User: Which surface of the target does this minibinder cover? The target is UPF0102 protein GCM10025791_07840 from Halioxenophilus, possibly one domain of it.

Target sequence: MSLIKRFGLRRKAPVDTEVDTIKTGAQAEEFACHYLIRHKHTIVDRNWRCRRGEIDIIAKAPDSLIFVEVKFRSRQDYGTASEMVSASKQAKLINAAQHYLAKHPRYLNQPCRFDLFALQYDTNQTLQINWLKNAFTTS

Starting binder, 79 residues: SKKEHDKDLKELLKILKIMKKFMKKKGASKKQIKNIEKLIKAVKKKKPDEEIEDAWFDLVEEAGAITNEFYLEKDKILQ

Structure prediction before any mutation:
């Protein structure tokens, strides 16, 4: 992944996702970044990959580093949006976060958390946003 | 590849120069401008990615509000 993409500096995303229909994971991720920014989080890194996993968004709140998994469902299927990250996905995200911290020691002793940013259209074609803070813990 | 990486650094440099102008317009402090100048210099010198990343993280920590504003307006600004 290029540094331009990781720093979130690539242009030509949909300008305002509130009016545009989200159809792809990339559009959902861009929406999530804008939403996080509007809620006073700073985007640090994106689409970080290692052999053991990947991280969609890395954001910063005043006292924590936040590893964000973005989940998008283009079809409404009834279930309440409390869908949890699978144990397998949790393990991959934890492994990726550990390697990120090892490679960026400035964050090594900073508190961190894992968030799920879920986007889903309901039966009325209204976008439901569910940002689950501390969606899972490592201990 | 090395050639693709050099192309990316050249494009990144162009974007960072535009970002610096944006930061000046938004009233960035001398310290904040120094941080983006450090990042620009690292990219110009084709420093290892780790050093460029570190300079970026310094900038985001010092100037996160302004870098966020740039993020929201980048499609308009980079036209």
């Amino acid at each position: 992944m290029s540094l331009i993409k990781r720093f979130g500096l690539r242009r030509k995303a949909p300008v305002d996702t509130e009016v545009d229909t989200i159809k792809t994971g990339a559009q959902a991720e861009e929406f999530a970044c804008h939403y996080l920014i509007r809620h006073k989080h700073t985007i640090v890194d994106r689409n970080w990959r290692c052999r053991r996993g990947e991280i969609d968004i890395i954001a910063k709140a005043p006292d924590s580093l936040i590893f964000v998994e973005v989940k998008f469902r283009s079809r409404q299927d009834y279930g309440t949006a409390s869908e949890m990250v699978s144990a397998s996905k949790q393990a991959k995200l934890i492994n990726a976060a550990q390697h990120y911290l090892a490679k960026h020691p400035r964050y090594l002793n900073q508190p961190c958390r894992f968030d799920l940013f879920a986007l889903q259209y309901d039966t009325n074609q209204t976008l439901q946003i569910n940002w689950l803070k501390n969606a899972f813990t490592t201990s | 590849s090395k050639k693709e990486h050099d192309k990316d650094l050249k494009e990144l440099l162009k974007i960072l120069k535009i970002m610096k102008k944006f930061m000046k317009k938004k009233g960035a402090s001398k310290k904040q401008i120094k941080n983006i100048e450090k990042l620009i210099k690292a990219v110009k010198k084709k420093k290892p990615d780790e050093e460029i990343e570190d300079a970026w993280f310094d900038l985001v920590e010092e100037a996160g509000a302004i870098t966020n504003e740039f993020y929201l307006e980048k499609d308009k600004i980079l036209q």

Advisor: It covers the target's N-terminal helix and following loop, including the hydrophobic Leu3, Ile4, Phe7 and Leu9. It also reaches the helix bearing His34 and Ile37, the strand from Thr42 to Arg46, and the area around His104 and Arg106. The binder's third helix supplies most contacts, helped by its first. All the structures and outcomes discussed here are computed rather than measured.

User: What does p.Trp56Val + p.Phe57Tyr do to the binder?

Advisor: The mutant is far less likely to bind than the starting design, by the model. In the binder's third helix, Trp56 rests against target Phe7 and Leu9 and hydrogen-bonds to the Val44 backbone, while Phe57 meets target Val44, His104 and Arg106. The mutant has no reliable placement, and the effects of its two mutations cannot be separated.

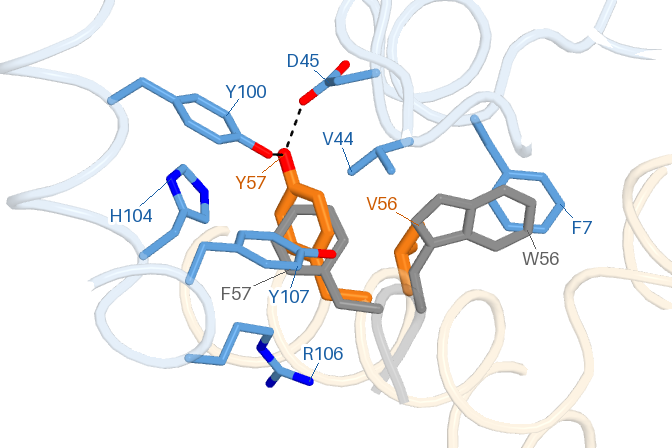
The p.Trp56Val + p.Phe57Tyr sites, with old side chains in gray, new ones in orange and target residues, including Phe7, Val44 and His104, in blue. These views use one predicted model apiece and draw its polar contacts as dashes; a bond that most other predictions lack is treated as absent in the text.

User: What about p.Asn68Arg?

Advisor: It is computed to be strongly unfavorable. Asn68, further along the binder's third helix, touches target Ile37 and Thr42 and hydrogen-bonds to the His41 backbone. With arginine, no dependable complex emerges. A short amide may suit this close approach to the backbone better than a long, charged side chain.

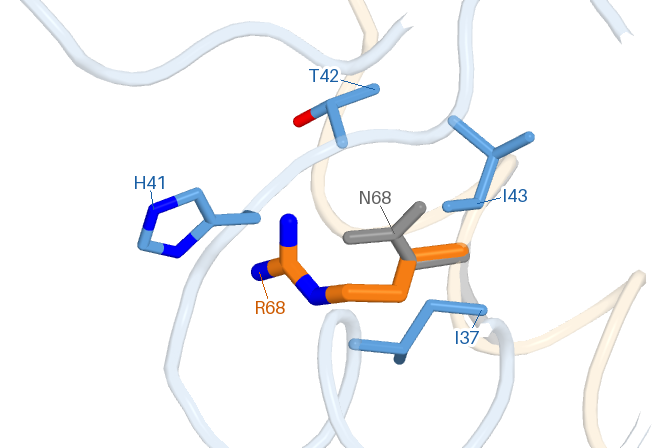
The p.Asn68Arg mutant laid onto the earlier design's pose, beside target Ile37, His41, Thr42 and Ile43.

User: And p.Trp56Met?

Advisor: The modelled interaction gets much weaker, and the binder's position becomes uncertain. Methionine is hydrophobic, but it lacks the broad ring that lies against target Phe7 and Leu9, and its side chain cannot donate a hydrogen bond.

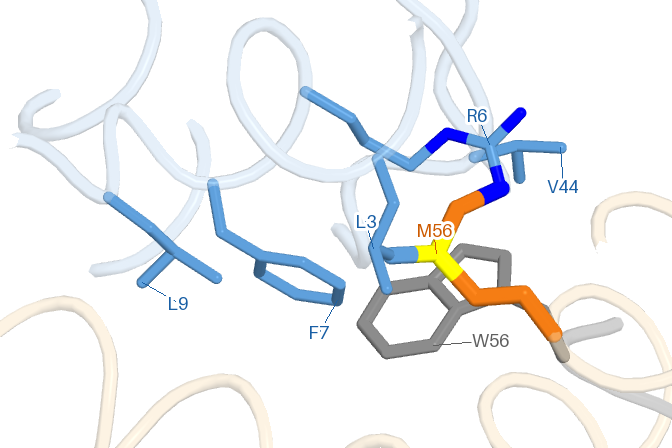
The p.Trp56Met site with target Leu3, Arg6, Phe7, Leu9 and Val44.

User: How does p.Trp56Ile fare?

Advisor: It is far less likely to bind, by the model. No convincing arrangement replaces the tryptophan's contacts with target Phe7, Leu9 and Val44. Together with the methionine result, this suggests that the site needs size and shape as well as hydrophobicity.

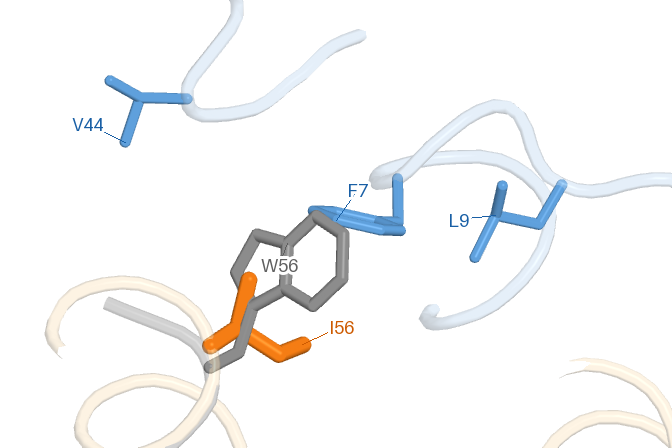
The p.Trp56Ile site with target Phe7, Leu9 and Val44.

User: What happens with p.Leu72Gln?

Advisor: This mutation is computed to be highly unfavorable, so the starting design remains the current lead. Leu72 in the binder's third helix lies against target His34 and Ile37, whereas glutamine keeps only Ile37. Binder Glu53 also loses its hydrogen bond to target His104, and binder Tyr71 its contact with target Ile43. A polar amide probably covers this helical surface less well than leucine.

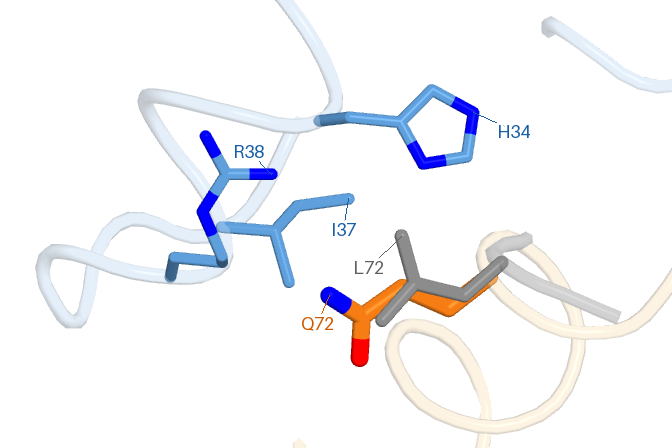
The p.Leu72Gln site with target His34, Ile37 and Arg38.

User: And p.Leu78Pro?

Advisor: The modelled interaction gets stronger, and this mutant becomes the current lead. Leu78, in the binder's terminal loop, leans on target Arg11, which proline only grazes. However, binder Lys74 and Ile77 gain backbone hydrogen bonds to that arginine, and binder Glu11 gains a salt bridge with target Arg10. Binder Leu12 loses contact with target Leu3, and Lys74 its salt bridge with target Glu30. Proline restricts the backbone and may hold the tail in a shape suited to the new hydrogen bonds.

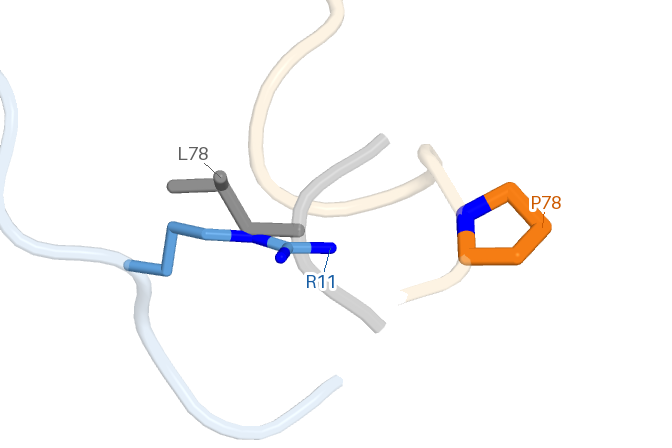
The p.Leu78Pro site beside target Arg11, with the old binder laid onto the new pose.

User: What does p.Asn35Ala do?

Advisor: It is computed to be about neutral and is not kept. Neither side chain at this position in the binder's second helix makes lasting contact with the target. Binder Val60 loses its contact with target Thr42, at no evident cost.

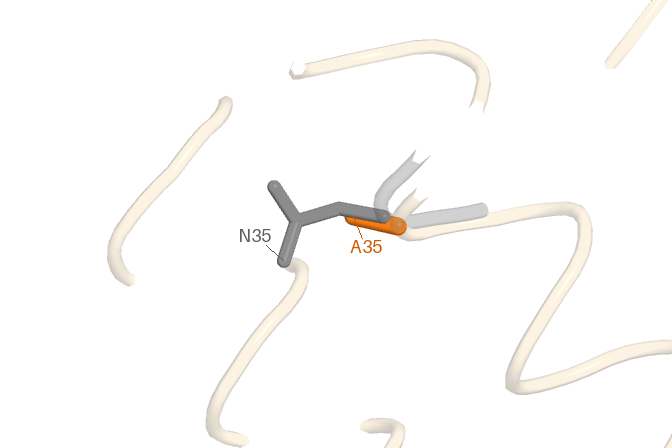
The p.Asn35Ala site, with no target residue near enough to draw.

User: How about p.Trp56Phe + p.Val60Lys?

Advisor: By the model, this mutant is much less likely to bind. In the current lead, binder Trp56 meets target Phe7, Leu9 and Val44, and Val60, a helical turn away, meets target Thr42. The mutant cannot be placed with confidence. The smaller ring, the added charge or both could be responsible.

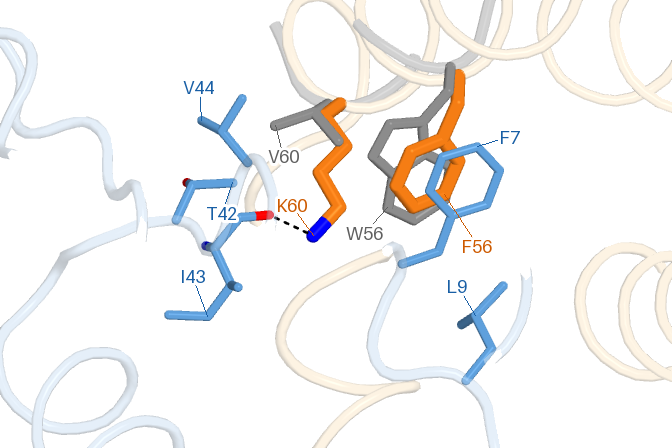
The p.Trp56Phe + p.Val60Lys sites with target Phe7, Leu9, Thr42, Ile43 and Val44.

User: What comes of p.Phe57Pro + p.Glu69Gln?

Advisor: The pair is computed to be favorable, and both join p.Leu78Pro in the current lead. Binder Phe57 contacts target Val44, His104, Arg106 and Tyr107, while proline keeps only His104. Position 69, also in the third helix, has no stable target contact before or after.

Binder Glu50 gains a salt bridge with target Lys103, and binder Leu12 regains target Leu3. The hydrogen bonds from binder Glu53 and Asp54 to target His104 and Arg106 disappear, as does the contact of binder Val60 with target Thr42. Proline often bends a helix and might reposition this one, but neither mutation can be credited alone.

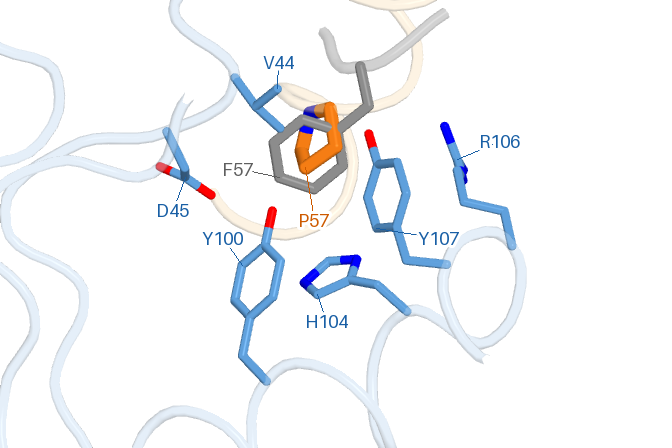
The p.Phe57Pro site with target residues including Val44, His104, Arg106 and Tyr107.

User: And p.Asn35Ala on this background?

Advisor: Now the mutant is more likely to bind, by the model, and becomes the current lead. Position 35 still makes no lasting target contact, and binder Glu11 loses its packing against target Ile4. The contacts do not explain the gain. Alanine generally favors helices, but the earlier neutral result suggests that any such benefit depends on the surrounding sequence.

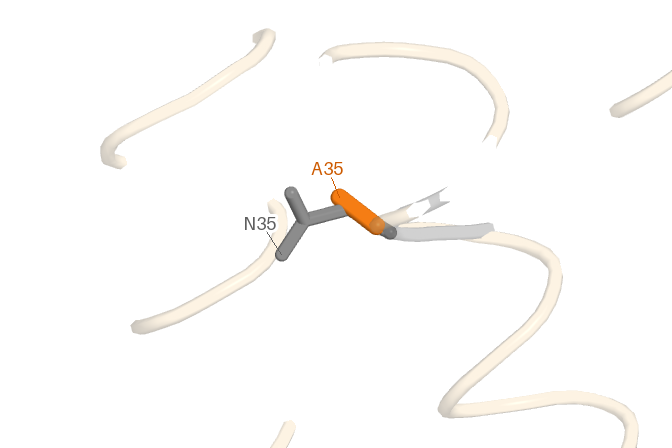
The p.Asn35Ala site, too far from the target for any of its residues to be drawn.

User: What about p.Glu11Asp?

Advisor: The modelled interaction is essentially unchanged, and the current lead stays. Glu11, in the binder's first helix, only brushes target Ile4. The shorter aspartate does the same and preserves the charge.

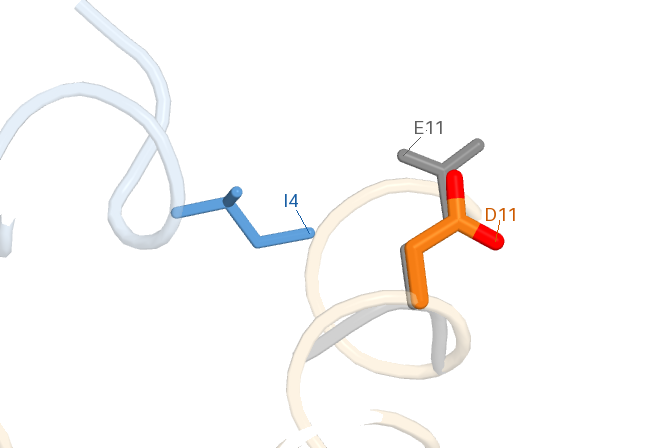
The p.Glu11Asp site with target Ile4.

User: How does p.Leu72Gly fare?

Advisor: It is computed to be unfavorable. Leucine covers target His34 and Ile37, while glycine scarcely reaches His34. Contacts gained between binder Glu11 and target Ile4, and between binder Asn68 and target Thr42, do not compensate. Lost hydrophobic packing is a likely cause, and glycine may also loosen the helix.

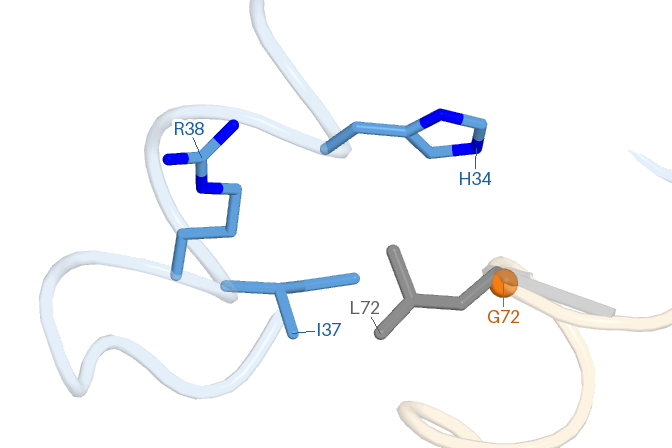
The p.Leu72Gly site with target His34, Ile37 and Arg38.

User: And p.Glu11Ala?

Advisor: The mutant is about as likely to bind as the current lead, by the model, and is not carried forward. Alanine, like glutamate, hardly meets target Ile4, so the negative charge here appears dispensable.

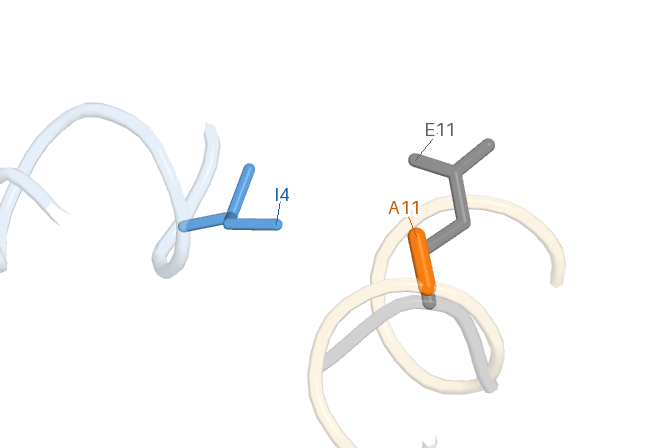
The p.Glu11Ala site with target Ile4.

User: What does p.Asn68Gln do?

Advisor: The modelled interaction gets far weaker. In the current lead, binder Asn68 touches target Ile37 and hydrogen-bonds to the backbones of His41 and Ile43. Glutamine instead bonds to the target's Lys40 backbone and rests against Lys40 and Thr42, while binder Tyr71 loses target Cys33. One extra methylene apparently puts the amide out of register, a length problem that would also fit the arginine result.

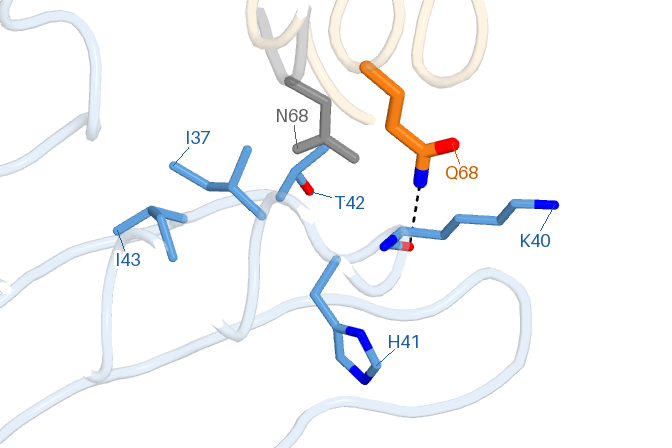
The p.Asn68Gln site with target Ile37, Lys40, His41, Thr42 and Ile43.

User: How about p.Glu11Arg + p.Asp75Met?

Advisor: Together they are computed to be strongly unfavorable. Arginine makes fuller contact with target Ile4 than glutamate does. In the binder's third helix, methionine keeps Asp75's contact with target Lys12 but loses the hydrogen bond to its backbone. Binder Asp8 also parts from target Ser2, and binder Lys74 stops packing against target Leu9 and Arg11. Both mutations make the binder more positive near a basic target loop, which may hurt, though their shares are unknown.

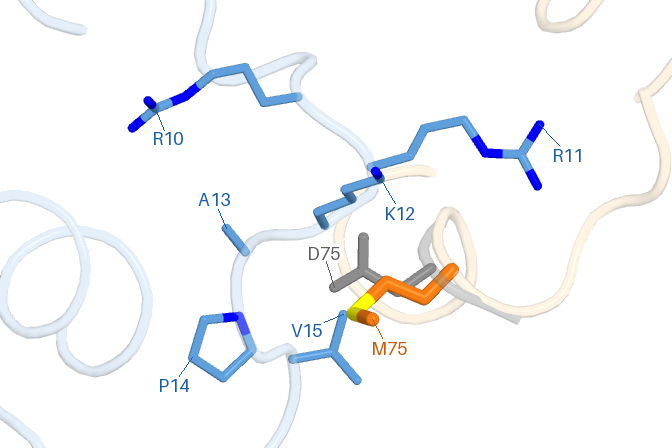
The p.Asp75Met site with the target segment from Arg10 to Val15.

User: What happens with p.Ile52Ser?

Advisor: Binding becomes far less likely, by the model. Ile52, early in the binder's third helix, nestles against target Leu3 and Phe7, and the serine mutant has no trustworthy bound arrangement. A small polar side chain probably leaves this hydrophobic patch poorly covered.

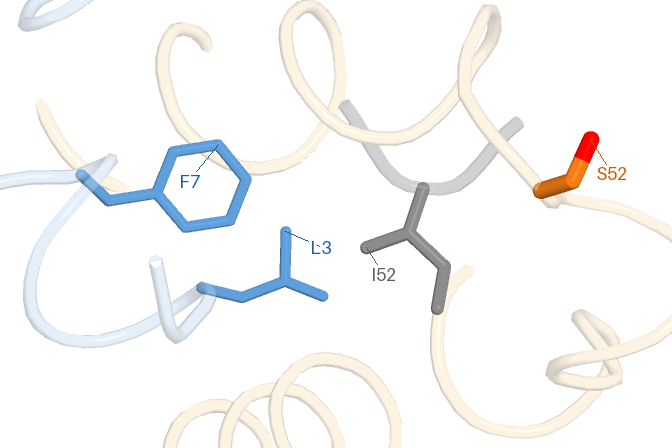
The p.Ile52Ser mutant laid onto the earlier design's pose, beside target Leu3 and Phe7.

User: And p.Tyr71His + p.Lys74His?

Advisor: The modelled interaction gets much weaker. Tyr71 in the binder's third helix touches target Gly8, Cys33, Ile37, Ile43 and Arg46 and hydrogen-bonds to the Phe7 backbone. Of these, histidine keeps Cys33 and Ile43, along with a backbone hydrogen bond to target His34.

Binder Lys74 lies against target Leu9 and Arg11, hydrogen-bonds with Arg10 and Arg11, and in the current lead again forms a salt bridge with Glu30. Histidine only skims that area. Binder Asp75 and Asp8 also lose target Lys12 and Ser2, respectively. Shorter reach at either position, or the lost charge, could explain the result.

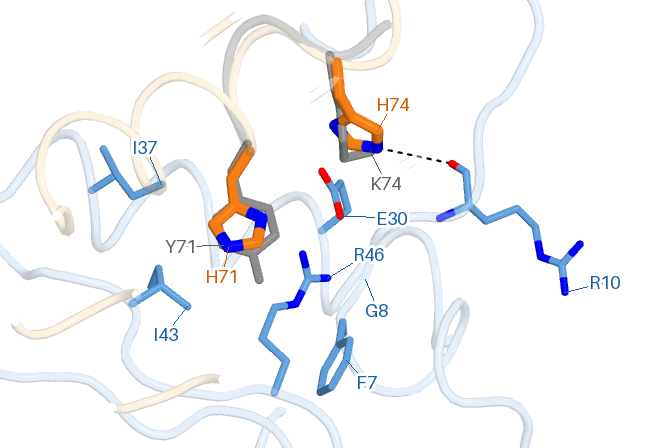
The p.Tyr71His + p.Lys74His sites with target residues including Phe7, Arg10, Glu30, Ile37 and Ile43.

User: What about p.Leu72Lys?

Advisor: It is computed to be unfavorable, and the current lead stays. Lysine keeps leucine's contact with target Ile37 but loses His34, while binder Asn68 gains target Thr42. Glutamine, glycine and lysine all give up packing against target His34, which suggests that this contact matters.

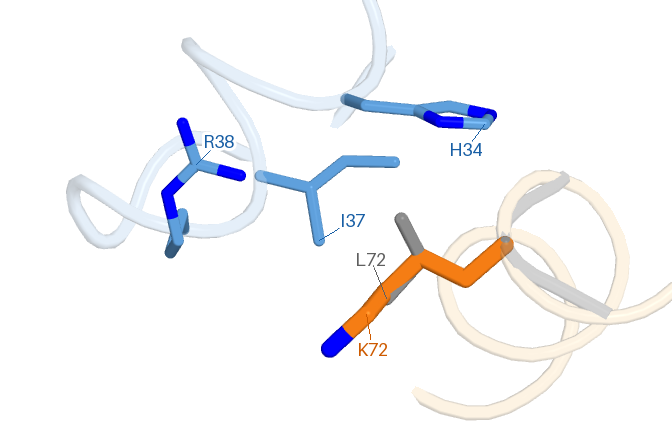
The p.Leu72Lys site with target His34, Ile37 and Arg38.

User: Which design comes out best overall?

Advisor: It is the one carrying p.Asn35Ala + p.Phe57Pro + p.Glu69Gln + p.Leu78Pro. By the model, it is far more likely to bind than the starting design, and its interface is predicted with confidence.

Final binder: SKKEHDKDLKELLKILKIMKKFMKKKGASKKQIKAIEKLIKAVKKKKPDEEIEDAWPDLVEEAGAITNQFYLEKDKIPQ

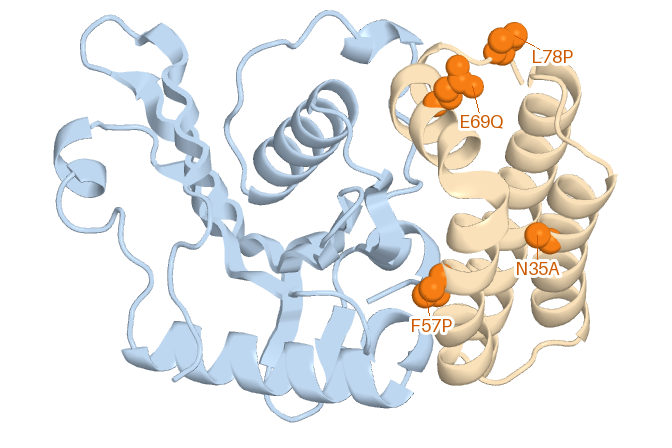
The whole final complex, with the target in pale blue, the binder in pale orange and side chains that differ from the start as orange spheres.

User: What does this target want from a binder?

Advisor: The predictions favor hydrophobic cover for target Leu3, Ile4, Phe7 and Leu9. Binder Ile52 and the large ring of Trp56 provide it, alongside the untested Leu12, Ile15 and Phe70. Around target Ile37, they favor a short amide at binder position 68 to reach the His41 and Ile43 backbones, and leucine at position 72 to cover target His34.

Binder Tyr71, Lys74 and Asp75 appear worth keeping for their aromatic packing, salt bridge and hydrogen bonds, though the evidence comes only from double mutants. In the final model, acidic binder residues also meet basic ones: Glu50 and Asp54 pair with target Lys103, and Asp58 with target Arg106.

The predictions also favor binder Pro78, Pro57 together with Gln69, and Ala35 on that background, while position 11 tolerates aspartate or alanine. They argue against shrinking binder Trp56, making position 52 small and polar, lengthening Asn68, or replacing Leu72 with glycine or a polar side chain.